Reading an antibody interface with ribosomal protein L30e

The target is the 50S ribosomal protein L30e from a Candidatus Aenigmatarchaeota archaeon, possibly just one domain of it. The site combines a helix rich in charged residues, neighbouring strands and loops, and the start of the chain. The binder is an antibody Fv with a heavy chain (HC) and a light chain (LC). All structures and all rises or falls in binding are computed predictions, unconfirmed by measurement.

Target sequence: MSIEKEIREAGKKKKLLIGSRVVIKALKNGKLKAVVYAKNCPEERIKDLNYYEKISKIKVIAFNGDSKRLGQVCGKPFNILMVGISK

Starting antibody: VH: EVQLVQSGAEVKKPGDSLKISCKGSGYTFTDYRIGWVRQKPGKGLEWMGIISPHYSWTRYSPSSLGQVSISVDKSISTAYLQWSSLKASDTAMYYCARMLGGGRGSSSGFYFAYWGQGTLVTVSS VL: QSVLTQPPSVSAAPGQKVTISCSGSNSNIGYYYVSWYQQLPETAPKLLIYESNKRPSGIPDRFSGSKSGTSATLGITGLQTGDEADYYCGTPKGAGFETVFGTGTKVTVL

Numbering runs sequentially along each chain, following no antibody scheme. Antibody residues carry HC or LC, and unlabelled residues belong to the target. Substitutions arrive in groups, so each outcome belongs to the whole group.

Design 1 makes HC S106G/F110R and LC A95T. Beforehand, HC Ser106 grazes Asn40, HC Phe110 rests against Lys39 and Ala62, and LC Ala95 touches Val60 while its backbone hydrogen-bonds to Tyr37. Computed binding goes down, and the start remains the running best. HC Arg110 and LC Thr95 bond to the backbones of Phe63 and Val60, respectively, but this may not repay the lost aromatic packing.

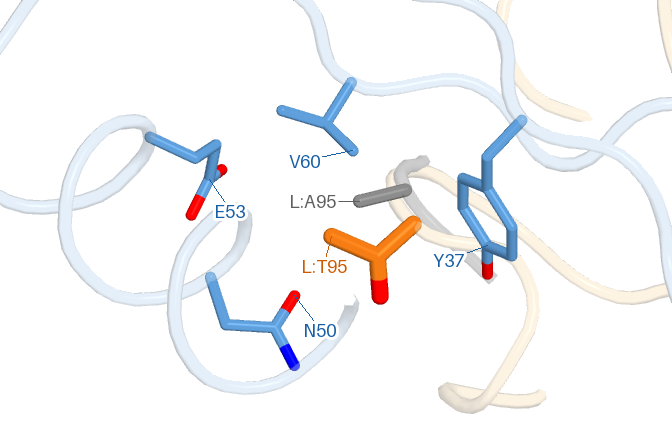
LC A95T beside Tyr37, Asn50, Glu53 and Val60, with the old side chain gray, the new one orange and target residues blue. These views use one predicted model apiece and draw its polar contacts as dashes; the text goes by what most predictions agree on, which may be fewer bonds.

Design 2 tries HC S52Y/G102R and LC Y32W. HC Ser52 hydrogen-bonds to Glu43, which HC Gly102 just reaches, and LC Tyr32 bonds to the backbone of Ala62. The design scores far below the running best. No reliable pose emerges, so crowding by the larger side chains is only a guess.

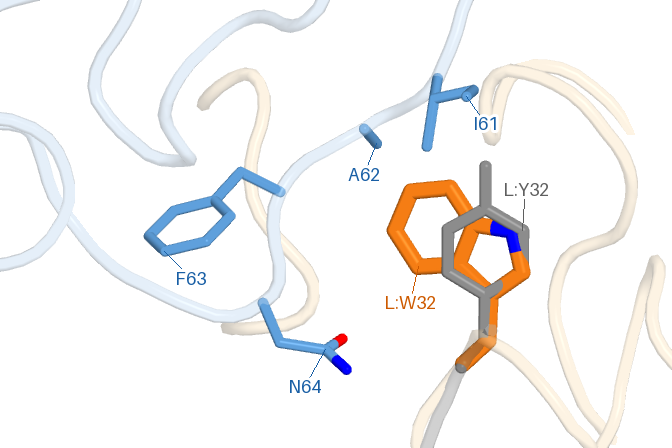
LC Y32W laid onto the earlier pose, near Ile61, Ala62, Phe63 and Asn64.

Design 3 combines HC S52D/R59G with LC G94S. HC Ser52 bonds to Glu43, HC Arg59 bonds to Asn50 and forms a salt bridge with Glu53, and LC Gly94 skims Val60 and Ile61. Computed binding falls sharply, and the complex cannot be placed with confidence. Putting an acid beside Glu43 while deleting a salt bridge probably spoils the charge match.

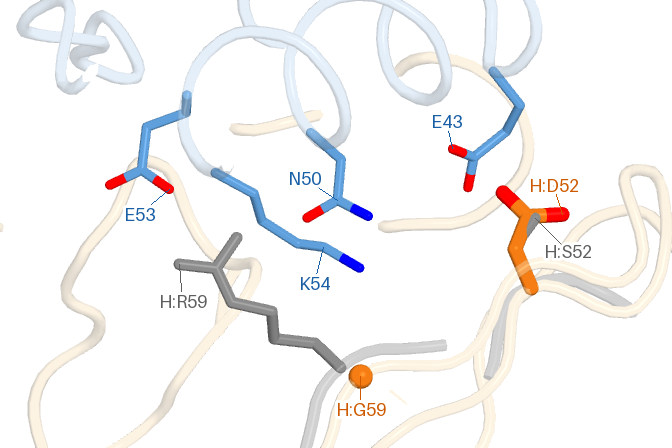
HC S52D/R59G laid onto the earlier pose, with Glu43, Asn50, Glu53 and Lys54.

Design 4 makes HC H54G/W57F/G103I. Of the old residues, only HC Trp57 has steady contacts, bonding to Glu43 and lying against it, Ile46 and Lys47. Computed binding goes up, and all three substitutions enter the running best. HC Phe57 keeps only the packing against Glu43 and Lys47, HC Gly54 stays clear, and HC Ile103 now leans on Glu43. That added contact may outweigh the losses, since even glutamate offers a short nonpolar stem.

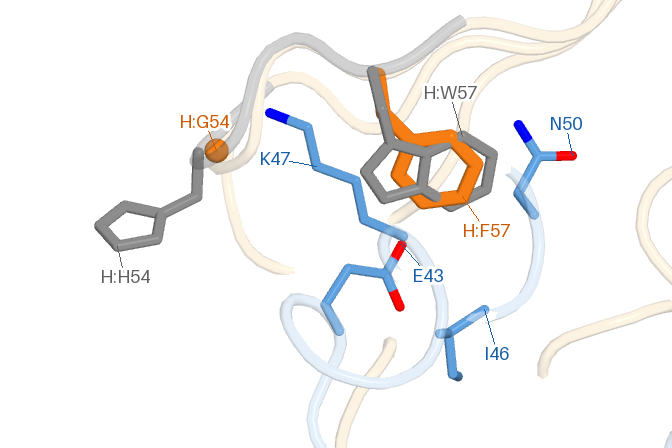
HC H54G/W57F with Glu43, Ile46, Lys47 and Asn50.

Design 5 carries HC S52H and LC A95H/F97L. HC Ser52 bonds to Glu43, the LC Ala95 backbone bonds here to both Tyr37 and Val60, and LC Phe97 touches Ile46 and Asn50. It scores far below the running best. LC Leu97 keeps its partners, but HC His52 loses its hydrogen bond, and LC His95 trades its backbone bonds for a bond to Glu53. Those losses likely matter.

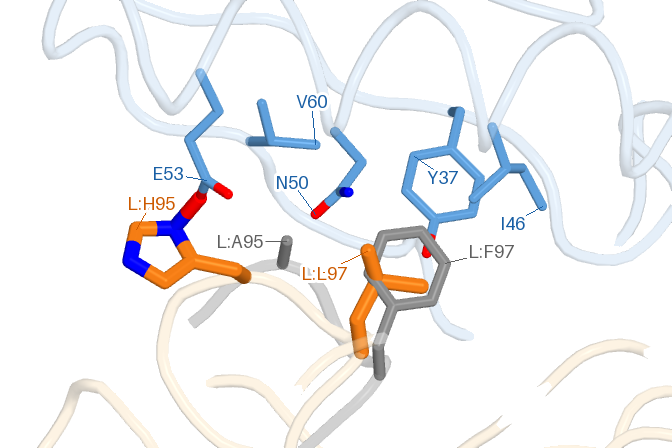
LC A95H/F97L among Tyr37, Ile46, Asn50, Glu53 and Val60.

In design 6, LC Y33S/F97P replaces one ring lying against Asn64 and another against Ile46 and Asn50. Computed binding drops steeply, leaving no trustworthy pose. Both substitutions remove packing surface, and proline may also distort its loop.

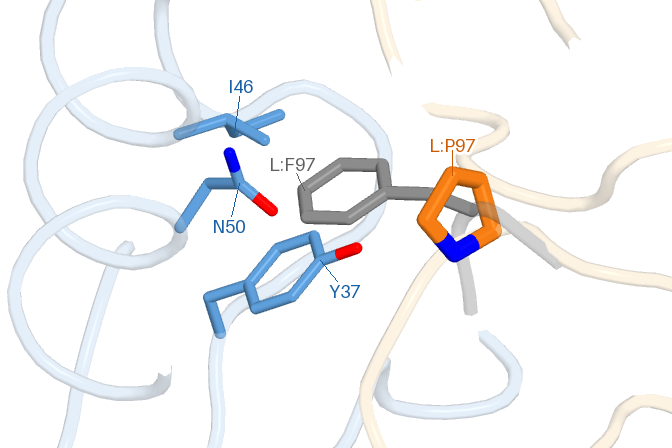
LC F97P laid onto the earlier pose, near Tyr37, Ile46 and Asn50.

Design 7 makes HC S52E/I103T and LC Y31L. Both old HC residues contact Glu43. LC Tyr31 covers Ile3, Glu6 and Ile61 and hydrogen-bonds to Glu6, Lys59 and, through its backbone, Asn64. The design scores far below the running best, with its placement uncertain. Repulsion from Glu43 is again plausible, alongside lost packing.

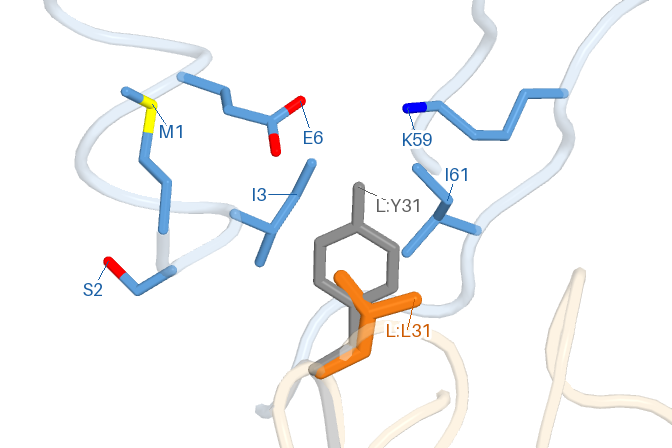
LC Y31L laid onto the earlier pose, near Ile3, Glu6, Lys59 and Ile61.

Design 8 pairs HC F57W with LC A95T. HC Phe57 touches Glu43 and Lys47, and LC Ala95 holds Tyr37 and Val60. Computed binding goes up, making this the running best. HC Trp57 regains Ile46 and the Glu43 bond, which phenylalanine cannot donate. LC Thr95 keeps the backbone bonds and adds packing against Glu53. Either gain could help, and LC A95T may have been blameless in design 1.

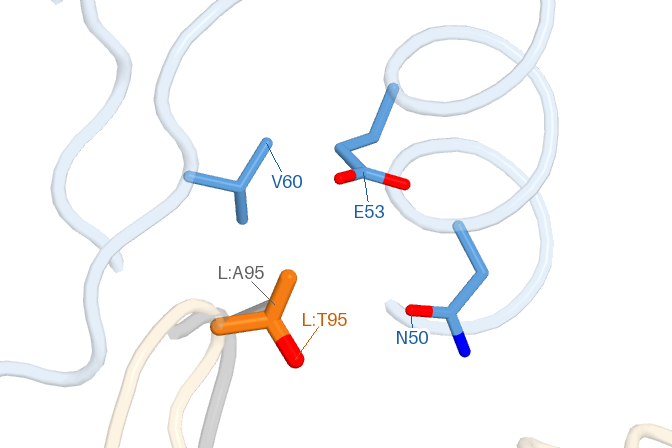
LC A95T with Asn50, Glu53 and Val60.

Design 9 tries HC R33K/R59L and LC Y31K. The arginines form salt bridges with Glu43 and Glu53, respectively, and LC Tyr31 bonds to Glu6 and Lys59. Computed binding goes far down, without a dependable pose. Leucine cannot pair with an acid, and lysine may not reproduce arginine's reach and bonding geometry.

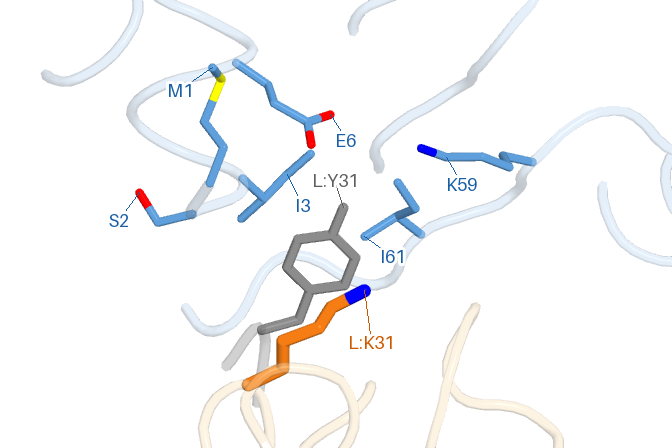
LC Y31K near Ile3, Glu6, Lys59 and Ile61.

Design 10 brings HC Y111D and LC N26M/Y32W. HC Tyr111 brushes Lys39, LC Asn26 bonds to the Met1 backbone, and LC Tyr32 touches Ile61 and bonds to the Ala62 backbone. It scores far below the running best. HC Asp111 and LC Met26 make no steady contact, and LC Trp32 merely rests on Ala62. Losing the bonds to the target backbone is a likely cost.

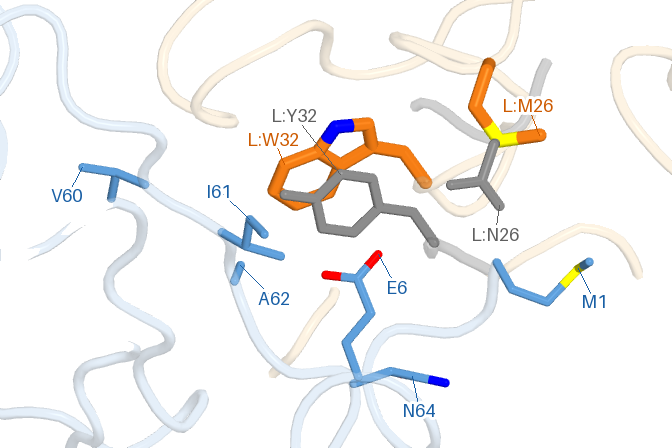
LC N26M/Y32W with Met1, Glu6, Val60, Ile61, Ala62 and Asn64.

Design 11 makes HC S52A and LC G94S/T95S. HC Ser52 bonds to Glu43, LC Gly94 skims Val60 and Ile61, and LC Thr95 sits against Glu53 and Val60. Computed binding goes down. LC Ser94 changes little, LC Ser95 swaps packing against Glu53 for a hydrogen bond, and HC Ala52 hardly reaches Glu43. The missing hydroxyl at HC 52 may contribute.

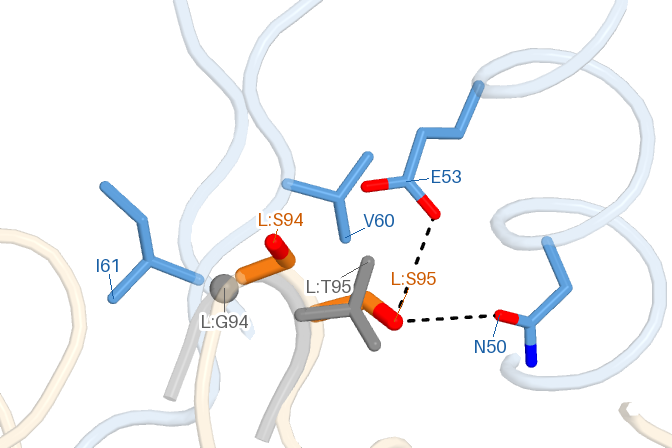
LC G94S/T95S beside Asn50, Glu53, Val60 and Ile61.

Design 12 joins HC F110R to LC P56A. HC Phe110 lies against Lys39 and Ala62, while LC Pro56 has no steady contact. The design scores below the running best. LC Ala56 also stays clear, and HC Arg110 only grazes its neighbours. Lost ring packing is the likelier cause, perhaps worsened by positive charge near Lys39.

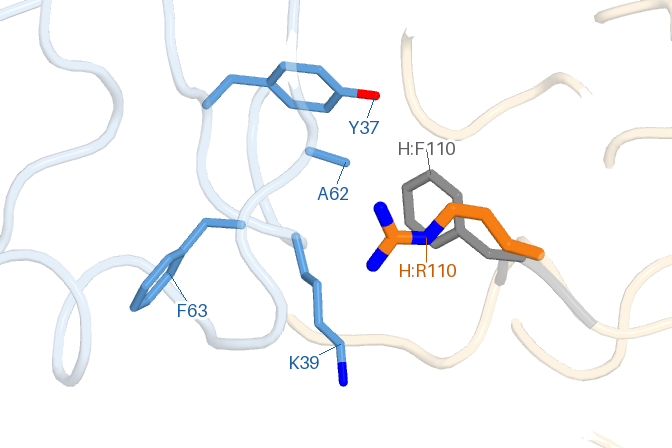
HC F110R with Tyr37, Lys39, Ala62 and Phe63.

Design 13 carries HC R33Y and LC Y31E/F97Y. HC Arg33 pairs with Glu43, LC Tyr31 bonds to Glu6 and Lys59, and LC Phe97 now touches Tyr37 and Ile46. Computed binding falls a long way, and no pose is convincing. Removing a salt bridge and setting an acid near Glu6 could both hurt.

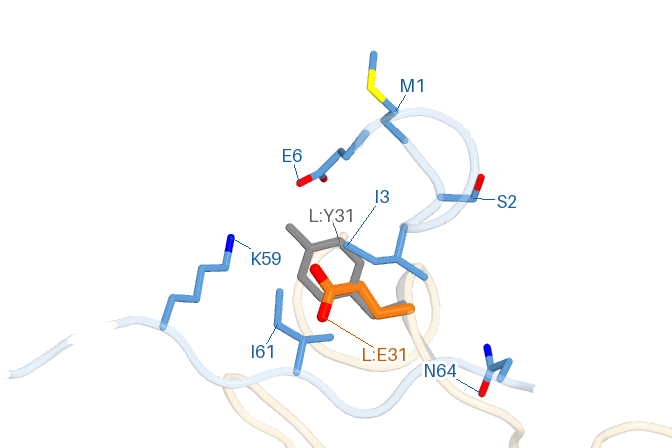
LC Y31E laid onto the earlier pose, near Ile3, Glu6, Lys59, Ile61 and Asn64.

Design 14 is LC Y31Q/Y33Q/T95M. LC Tyr31 has its network around Glu6, LC Tyr33 touches Asn64, and LC Thr95 meets Tyr37, Glu53 and Val60. Computed binding is about level, so the running best stands. LC Gln31 keeps only Ile61 and LC Gln33 keeps Asn64, while LC Met95 extends to Leu49 and Asn50. Gains from the flexible methionine may offset losses at LC 31.

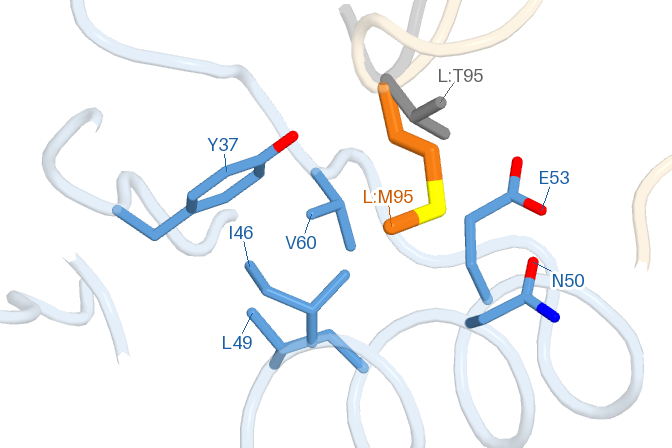
LC T95M among Tyr37, Ile46, Leu49, Asn50, Glu53 and Val60.

Design 15 makes HC W57R/I103H and LC T95W. HC Trp57 spans Glu43, Ile46 and Lys47, HC Ile103 touches Glu43, and LC Thr95 holds Tyr37 and Val60. It scores far below the running best and cannot be placed reliably. Arginine may be repelled by Lys47, and rigid tryptophan may not fit where methionine can bend.

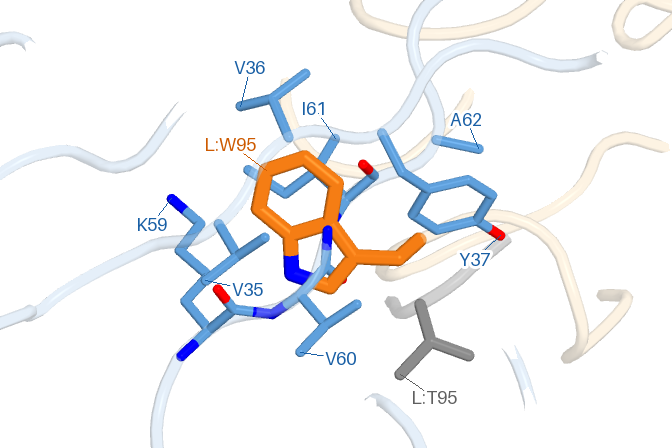
LC T95W laid onto the earlier pose, near Tyr37, Lys59, Val60 and Ile61.

Design 16 combines HC T58I/S106G with LC Y33L. HC Thr58 grazes Lys54, HC Ser106 grazes Lys39, and LC Tyr33 rests on Asn64. Computed binding goes up, and this becomes the running best. The HC Ile58 backbone bonds to Lys54, HC Gly106 brushes Lys39 and Asn40, LC Leu33 keeps Asn64, and HC Phe110 gains Tyr37. Because the firm new contacts use backbone or an unchanged residue, the loops may simply settle better.

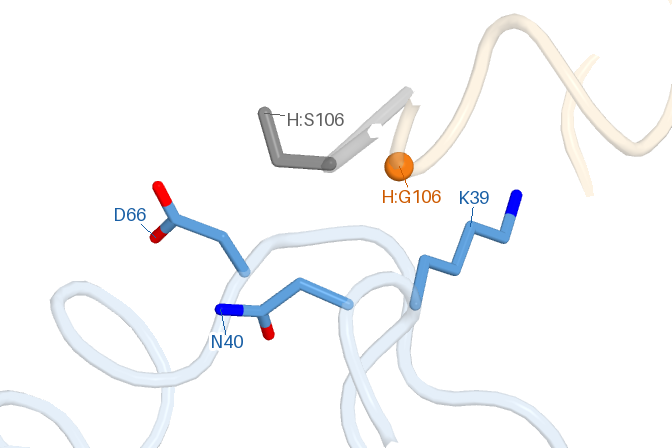
HC S106G near Lys39, Asn40 and Asp66.

Design 17 tries HC F110R and LC N28D/L33Y. HC Phe110 lies against Tyr37 and Lys39, LC Asn28 has no steady partner, and LC Leu33 touches Asn64. Computed binding goes down sharply. LC Asp28 stays clear and LC Tyr33 keeps Asn64, but HC Arg110 makes only glancing contact, again suggesting that the ring matters.

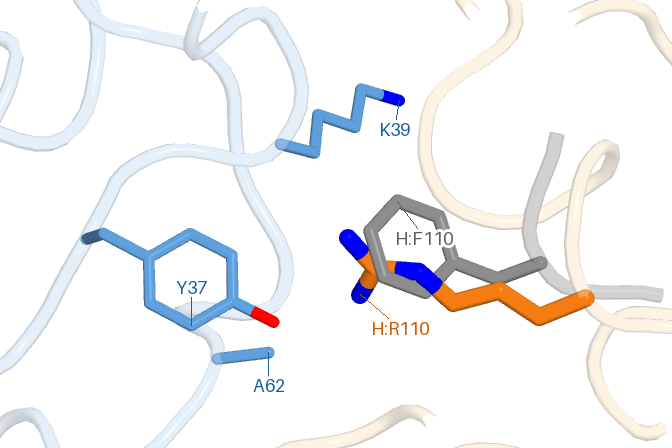
HC F110R beside Tyr37, Lys39 and Ala62.

Design 18 makes HC I103G/F110Y and LC L33Y. HC Ile103 touches Glu43, HC Phe110 touches Tyr37 and Lys39, and LC Leu33 touches Asn64. It scores far below the running best. HC Gly103 loses Glu43, HC Tyr110 exchanges Tyr37 for Ala62, and LC Tyr33 keeps Asn64. Giving up contacts gained in designs 4 and 16 probably contributes.

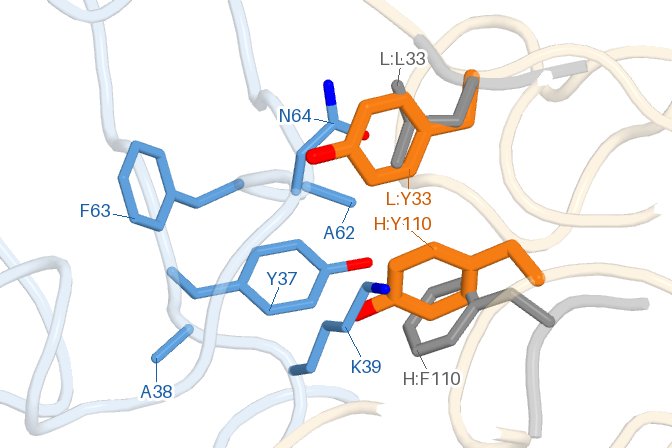
HC F110Y and LC L33Y with Tyr37, Lys39, Ala62 and Asn64.

The overall best is design 16, which scores far above the start and has a confidently predicted interface. It carries HC H54G/T58I/G103I/S106G and LC Y33L/A95T.

Final antibody: VH: EVQLVQSGAEVKKPGDSLKISCKGSGYTFTDYRIGWVRQKPGKGLEWMGIISPGYSWIRYSPSSLGQVSISVDKSISTAYLQWSSLKASDTAMYYCARMLGGIRGGSSGFYFAYWGQGTLVTVSS VL: QSVLTQPPSVSAAPGQKVTISCSGSNSNIGYYLVSWYQQLPETAPKLLIYESNKRPSGIPDRFSGSKSGTSATLGITGLQTGDEADYYCGTPKGTGFETVFGTGTKVTVL

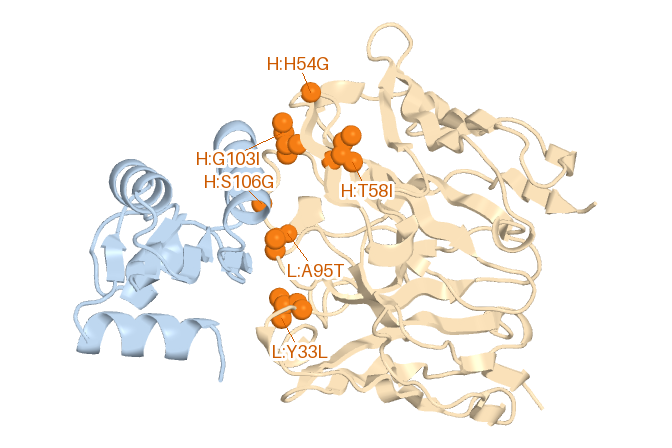
The final complex, with the target pale blue, the antibody pale orange and side chains that differ from the start as orange spheres.

The predictions favor a binder that surrounds Glu43, with positive charge from HC Arg33, a small hydroxyl from HC Ser52, and packing from HC Tyr55, HC Trp57 and HC Ile103. Further along the helix, HC Arg59 pairs with Glu53 and the HC Ile58 backbone meets Lys54. Around Tyr37 they favor phenylalanine at HC 110 and LC 97. Along the strand they favor backbone bonding from a modest residue such as LC Thr95, and LC Tyr32 against Ala62. Leucine suffices at LC 33, and LC Tyr31 reaches many partners, though glutamine is tolerated in one combination.

Designs with lower computed binding suggest avoiding acidic or bulky residues at HC 52, loss of either salt-bridging arginine, arginine at HC 110, tryptophan at LC 32 and rings at LC 95. No substitution is tested alone, so each preference remains an inference.